# Nanobody swaps against UPF0250 protein NOR51B_2089

The target is UPF0250 protein NOR51B_2089, from Gammaproteobacteria.

Target sequence: MSPQDPPKIEFPCPYPIKVVGRAGEALEVAIIEIFTRHADDFDQSLMQVRASRAGTFVSITIVIEATGSDQLSALHEDLMATGLVSMVI

Starting nanobody, numbered sequentially along the chain: QVQLQESGGGLVQAGGSLRLSCAASGSISRIAIFGWYRQAPGKEREFVAAINAVGLTSYADSVKGRFTISRDNAKNTVYLQMNSLKPEDTAVYYCAVDNSFNLDWDYWGQGTQVTVSS

In silico complex, binder last:
């Protein structure tokens, strides 16, 4: 394994995805739509939401049963493309 | 338990470069996410960059194109290459790891000072 390669992960596995963006309905709707498209096991009632001190930003963690790195990359690309997020990881 | 040790900070002229290292030891999850945050005096700690277990990265807008996060899984070490440094990059830089699914960065380093002079 080269020093710059990601660690090996055996799929499927539980995998947390973190999304940070401005608090609001548009962000929530976008996350639900994107995860529904890419993750069969997505359950919006289990989203873990934390607000910033001022309440302007939220950090949302979504755990899915990830099927591979292609799925994770597709989620990452779609979330970033919304223009509503400051971090997707 | 996880311990993080930053190094590589220092004084540099504007336009210069520094490379920060974060050595991680202990029980590191295979899905761990690593990040860099910074805090200038009198300001809140702010996100700089993060890298996940499959190598996807995210950057704060203020550092995009100038900073690069990378990781060496064999050494459990995360790097932040900082190019084209500006005085506003002056801060204590903290390495952090999220070693679980709990939304919180579970462990933080002690920080390394970066000072960019004009």
């Amino acid at each position: 394994m080269s020093p710059q390669d990601p660690p090996k992960i055996e799929f499927p596995c539980p995998y947390p995805i973190k999304v940070v963006g401005r608090a609001g309905e548009a962000l929530e709707v976008a996350i639900i739509e994107i995860f529904t498209r890419h993750a069969d096991d997505f359950d919006q009632s289990l989203m873990q939401v934390r607000a910033s001190r001022a309440g302007t930003f939220v950090s949302i963690t979504i755990v899915i049963e990830a099927t591979g790195s292609d799925q994770l990359s597709a989620l990452h690309e779609d979330l970033m493309a919304t223009g509503l997020v400051s971090m997707v990881i | 338990q996880v311990q993080l040790q930053e190094s590589g900070g220092g004084l540099v002229q504007a336009g210069g470069s520094l490379r920060l290292s974060c050595a991680a030891s202990g029980s590191i999850s295979r899905i761990a996410i690593f990040g860099w945050y910074r805090q200038a005096p009198g300001k809140e700690r702010e996100f700089v960059a993060a890298i996940n277990a499959v190598g996807l990265t995210s950057y704060a807008d203020s550092v995009k194109g100038r900073f690069t996060i990378s990781r060496d899984n064999a050494k459990n070490t995360v790097y932040l290459q900082m190019n084209s440094l500006k005085p506003e990059d002056t801060a204590v830089y903290y390495c952090a790891v999220d070693n679980s699914f709990n939304l919180d960065w579970d462990y933080w380093g002690q920080g390394t000072q970066v000072t960019v002079s004009s």

All structures and binding effects here are computer predictions, not measurements.

## Round 1: L103F

For L103F, predicted binding to the target is steady. In the binder's CDR3, L103 lies against target Q48 and T61 and makes a backbone hydrogen bond to target K18. The bulkier phenylalanine keeps Q48 and reaches R50 but gives up T61 and that bond, apparently an even trade. The starting design remains the running best.

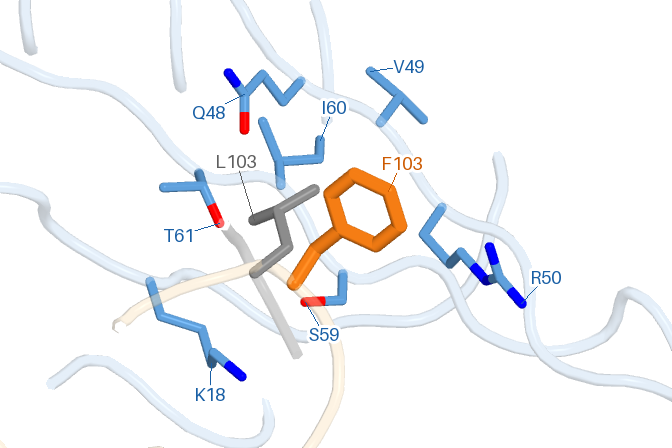
L103F near target K18, Q48, R50 and T61, with the old side chain gray, the new one orange and target residues blue. Only one of the repeated predictions is pictured each time, with dashes for its possible hydrogen bonds; only those that persist from model to model count as bonds in the text.

## Round 2: L103M

The L103M form of the binder is predicted to grip the target just as tightly. Flexible methionine preserves the backbone bond to target K18 while losing the packing with Q48 and T61. This position seems tolerant of different hydrophobic shapes, and L103 stays.

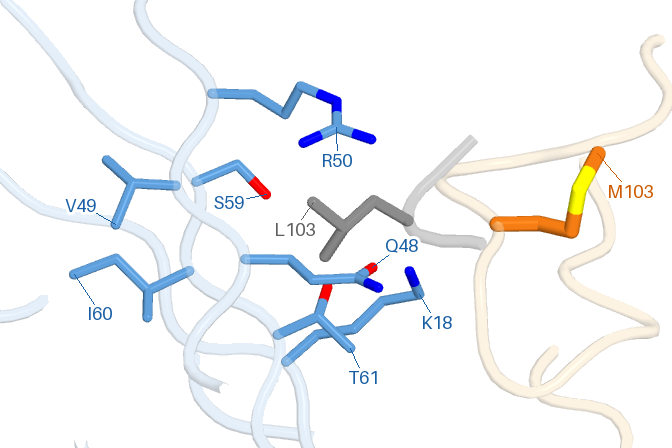
L103M beside target K18, Q48 and T61.

## Round 3: S58N and N102D

Seemingly, the S58N/N102D variant's computed affinity is about the same as the running best's. In CDR2, asparagine does what S58 does, resting on target M87 and hydrogen bonding to the backbone of V88. In CDR3, a faint contact with target R50 becomes a backbone hydrogen bond, while binder A50 loses target I89. Neither swap is kept.

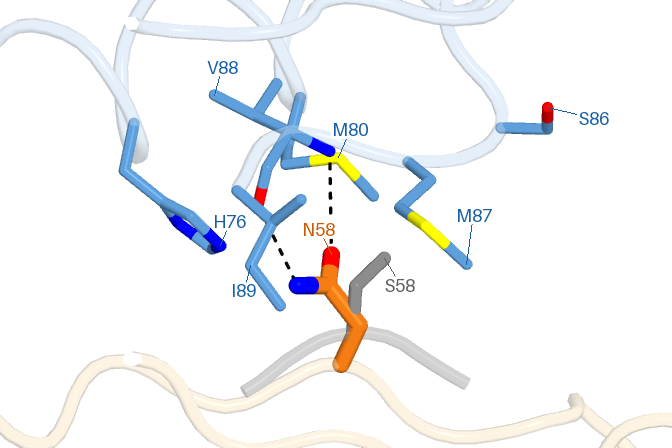
S58N with target H76, M87 and V88.

## Round 4: I31L and D98N

For I31L with D98N, modelled binding is about level. Leucine in CDR1 keeps target Y15 and exchanges P16 for I9. Removing the charge from D98 in CDR3 breaks its salt bridge to target K18, and binder W105 picks up target I89. Either the bridge is worth little or the other changes offset it. Both swaps are dropped.

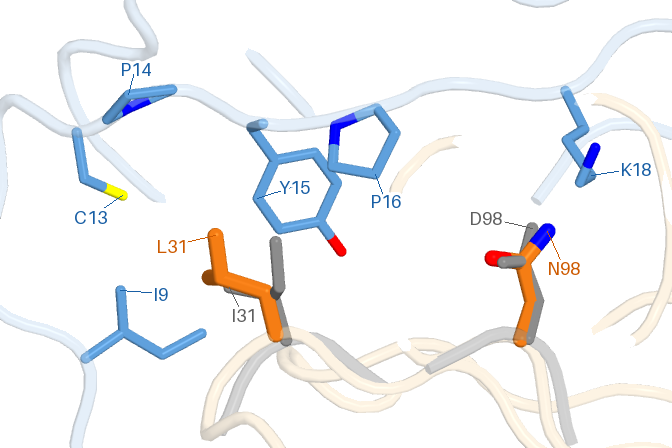
I31L and D98N near target I9, Y15, P16 and K18.

## Round 5: I31Y

The I31Y binder is expected to hold the target about as tightly as the running best. Like leucine, tyrosine meets target I9 and Y15 instead of Y15 and P16. This nonpolar patch apparently has room for a ring without rewarding it, so I31 stays.

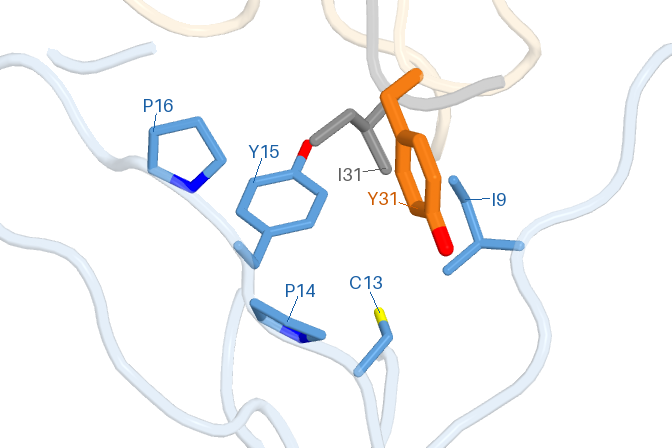
I31Y alongside target I9, Y15 and P16.

## Round 6: I33V and F101K

The I33V/F101K variant's predicted affinity is higher than the running best's. The shorter valine in CDR1 keeps target I89 but no longer reaches K18. In CDR3, F101 covers target P14 and P16, whereas lysine only grazes P16. Binder A50 and N52 also lose their packing with target I89.

These losses don't explain the gain, and neither swap can be credited alone. Both go into the new running best.

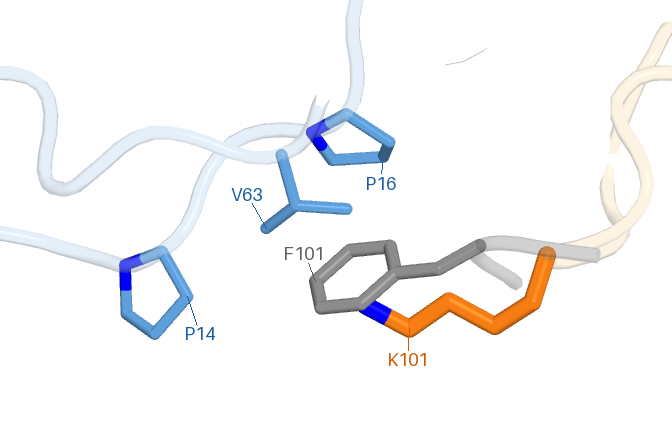
F101K next to target P14 and P16.

## Round 7: D98I and L103I

For D98I with L103I, computed binding is essentially unchanged. In the running best, D98 only brushes target K18, while isoleucine lies against both P16 and K18. I103 keeps the backbone bond to K18 and the T61 contact, trading K18 packing for Q48.

The binder also settles differently. Its A32 gains packing and a backbone bond with target Y15, and its F47 reaches target I89. Meanwhile, binder I31 leaves target Y15 and P16, and binder L56 leaves target L72. Gains and losses seem to cancel, and neither swap is kept.

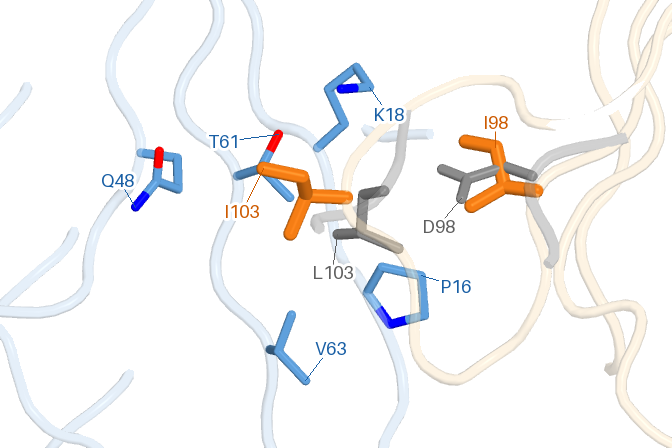
L103I and D98I near target P16, K18, Q48 and T61, with the old binder laid onto the new pose.

## Round 8: L56E and D104E

The L56E/D104E form is predicted to grip less tightly. L56 in CDR2 sits on a target helix, against L72, S73 and H76. Glutamate adds hydrogen bonds to S73 but loses L72. In CDR3, D104 forms salt bridges with target K18 and R50, while the longer E104 finds no lasting partner. Binder L103 gains target I89.

Putting a charge on a partly greasy helix face could be costly, as could losing the salt bridges. Both swaps are discarded.

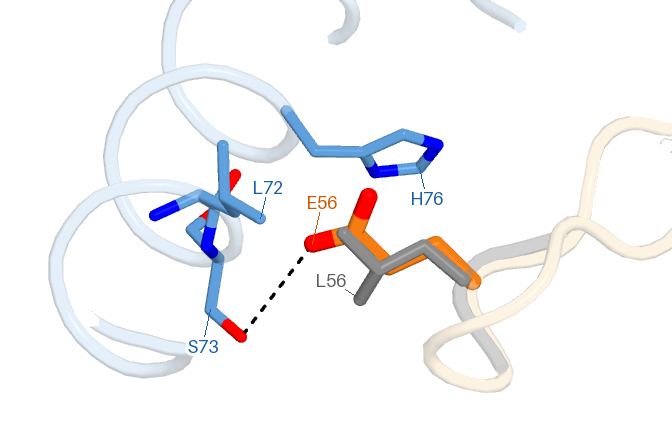
L56E against target L72, S73 and H76.

## Round 9: K101F and N102D

Compared with the running best, the K101F/N102D variant has lower modelled affinity. The restored phenylalanine rests on target P16 again, while D102 loses asparagine's light touch on target K18. Since N102D was part of a neutral pair in round 3, this hints that lysine suits position 101 better, though neither swap is isolated. K101 and N102 stay.

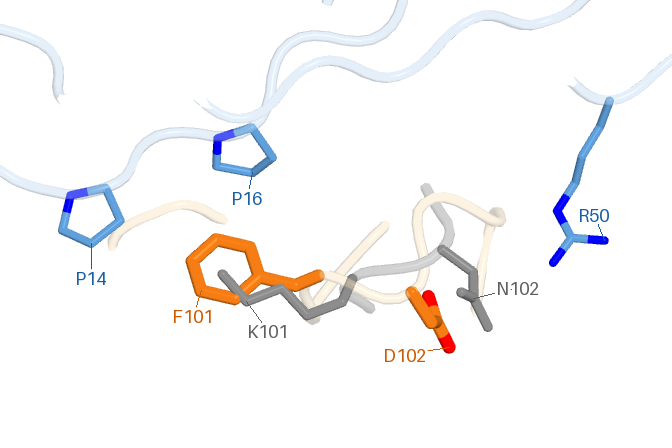
K101F and N102D near target P14, P16 and R50.

## Round 10: D98Y and N102V

For D98Y with N102V, predicted binding is lower. Tyrosine turns a faint contact with target K18 into packing against K18 and I89, but V102 has no persistent contact, and binder L103 loses its backbone bond to K18.

The pair may disturb how CDR3 lies along the target strand. L103F lost the same bond without a penalty, so that loss is probably not the whole story. Neither swap is carried forward.

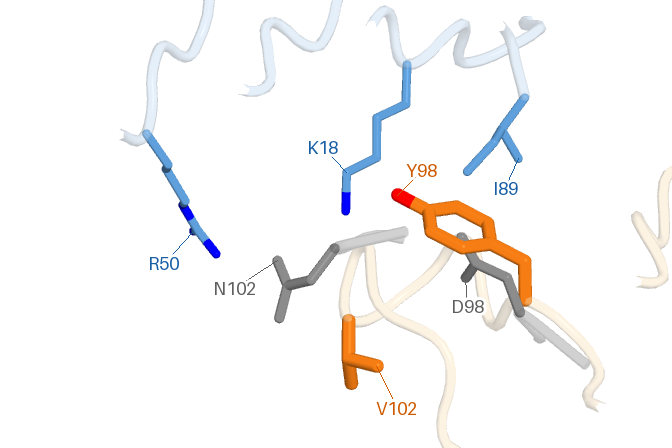
D98Y and N102V with target K18, R50 and I89.

## Round 11: R30I and I31L

The R30I/I31L binder is predicted to grip the target more tightly. R30 in CDR1 only skims the target loop at P7, K8 and I9, whereas isoleucine nestles against it. L31 again takes target I9 and Y15 in place of Y15 and P16.

A nonpolar side chain plausibly suits this proline and isoleucine surface better than arginine, whose charge also matches that of target K8. I31L brought no gain alongside D98N, which points toward R30I without isolating it. Both swaps join the running best.

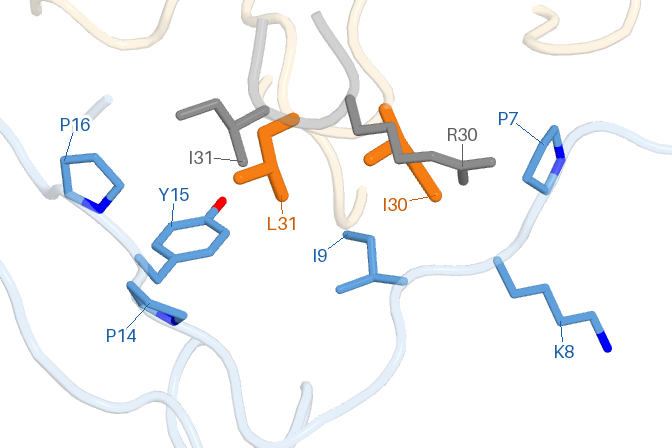
R30I and I31L beside target P7, K8, I9, Y15 and P16.

## Round 12: N52T

The N52T variant's computed affinity is higher than the running best's. By this stage, N52 in CDR2 only grazes target Y15. Threonine lightly touches Y15, V88 and I89. Its compact, partly nonpolar side chain may fit these hydrophobic neighbors better than an amide does, though such faint contacts explain little. This swap is made alone, so it earns the credit, and it is kept.

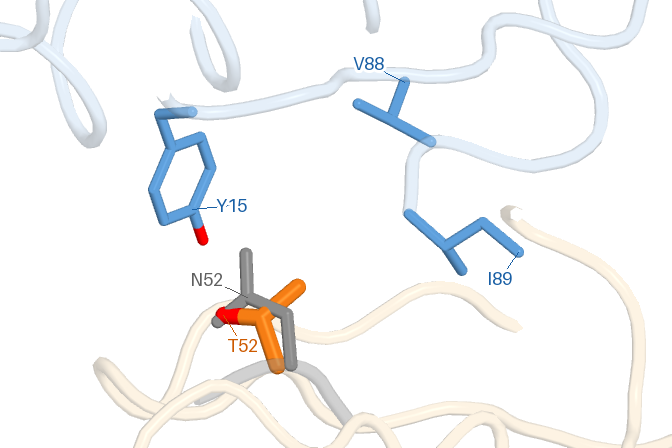
N52T among target Y15, V88 and I89.

## Round 13: A53F and T57E

For A53F with T57E, modelled binding is far lower. Both sit in CDR2. Phenylalanine presses on target I9, which alanine hardly reaches, and E57 retains threonine's backbone bond to target H76. Binder D104 gains a salt bridge to target R50, but binder L31, V54 and W105 lose target I9, L72 and I89, respectively.

The ring may displace L31 and unsettle the wider fit, though the new charge at 57 could also contribute. Both swaps are rejected.

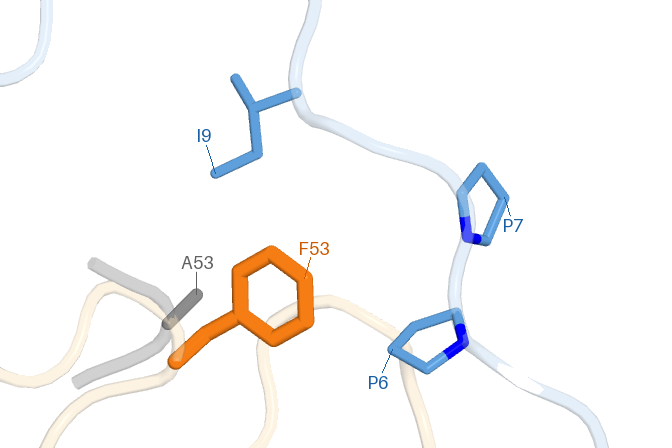
A53F near target P6, P7 and I9.

## Round 14: S58Y

The S58Y form is predicted to grip far less tightly. Tyrosine keeps serine's contact with target M87 and its bond to the V88 backbone. It adds packing with H76, V88 and I89, plus a hydrogen bond to H76.

However, the binder moves. Its T57 loses the backbone bond to target H76, and its L103 comes off target P16 and I17, although its D98 regains the salt bridge to target K18. The ring seems to make room at the expense of the surrounding interface, so S58 stays.

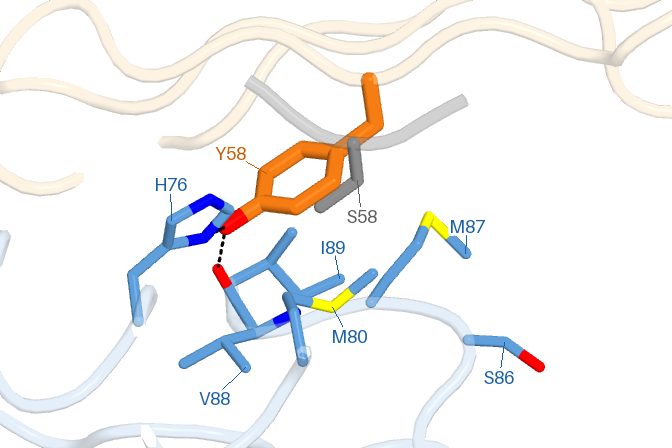
S58Y with target H76, M87, V88 and I89.

## Round 15: V33L

Against the running best, the V33L variant's expected affinity is far lower. Both side chains lean on target I89, and binder L103 now touches it too, so the contacts don't account for the drop. The starting isoleucine is as large as leucine, so shape may matter here: valine and isoleucine branch next to the backbone, and leucine does not. V33 stays.

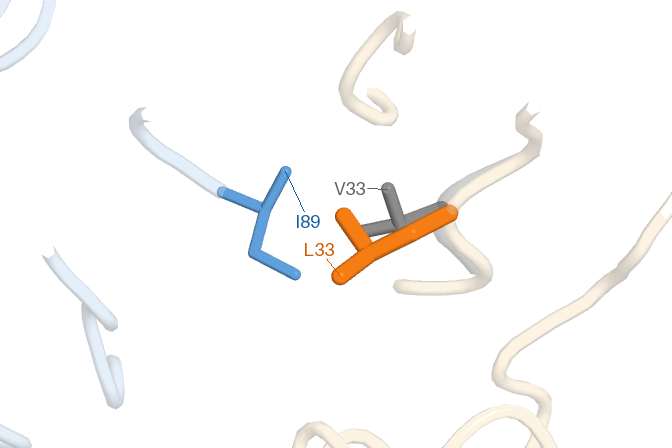
V33L against target I89.

## Round 16: S58M

For S58M, predicted binding is far lower. Methionine lies against target H76, M87 and V88 but cannot make serine's hydrogen bond to the V88 backbone. Binder A74, in the framework, gains target P6.

Tyrosine keeps that bond and also fares badly, while asparagine is tolerated in round 3. Taken together, the variants suggest that position 58 needs to be small and polar. The swap is dropped.

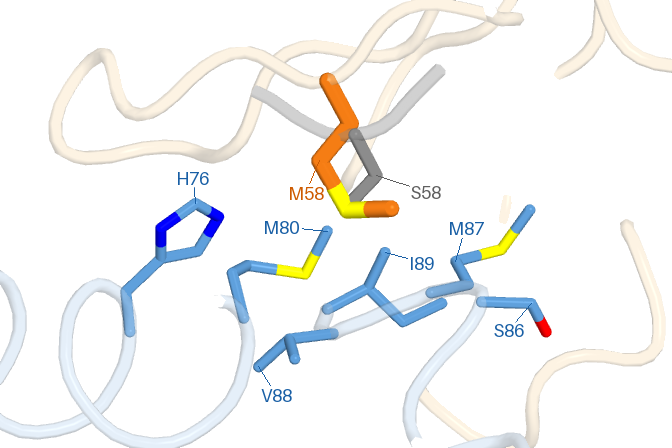
S58M near target H76, M87 and V88.

## The final design and what the target wants

The overall best is the round 12 design, carrying R30I, I31L, I33V, N52T and F101K. It is predicted to bind far better than the start, with a confidently modelled interface.

Final sequence: QVQLQESGGGLVQAGGSLRLSCAASGSISILAVFGWYRQAPGKEREFVAAITAVGLTSYADSVKGRFTISRDNAKNTVYLQMNSLKPEDTAVYYCAVDNSKNLDWDYWGQGTQVTVSS

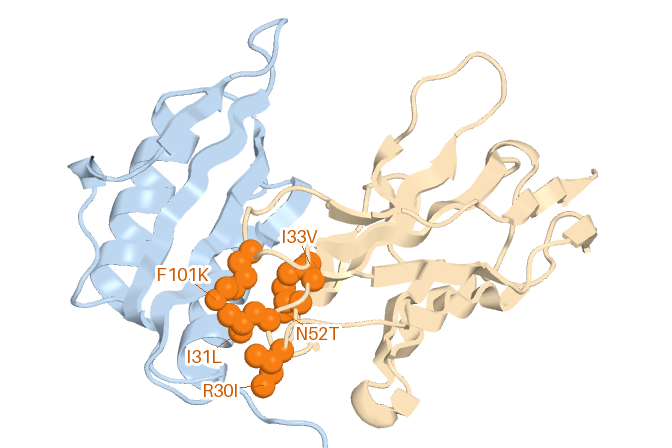
The whole final complex, with the target pale blue, the binder pale orange and the side chains that differ from the start as orange spheres.

The predictions favor a largely hydrophobic interface of modestly sized side chains. In CDR1, aliphatic I30 and L31 cover the target's P7 to I9 loop and Y15. In CDR2, V54 and L56 lie on the helix bearing target S69, L72, S73 and H76, where binder T57 adds a backbone bond to H76. Binder V33 and W105 meet target I89, and framework F47 meets target M87.

Binder position 58 does best with a small polar residue that bonds to the target's V88 backbone, and threonine is favored over asparagine at 52. Position 103 accepts several hydrophobic residues, with the final leucine lying across target P16, I17, K18 and T61 and bonding to K18 through the backbone. Lysine at 101 is favored only on paired evidence.

The predictions argue most clearly against tyrosine or methionine at 58 and leucine at 33. The pairs A53F/T57E, L56E/D104E, K101F/N102D and D98Y/N102V are also disfavored, though the blame within each is unresolved. On this target, extra contacts from a bigger side chain often bring no predicted gain, especially when neighboring residues lose theirs.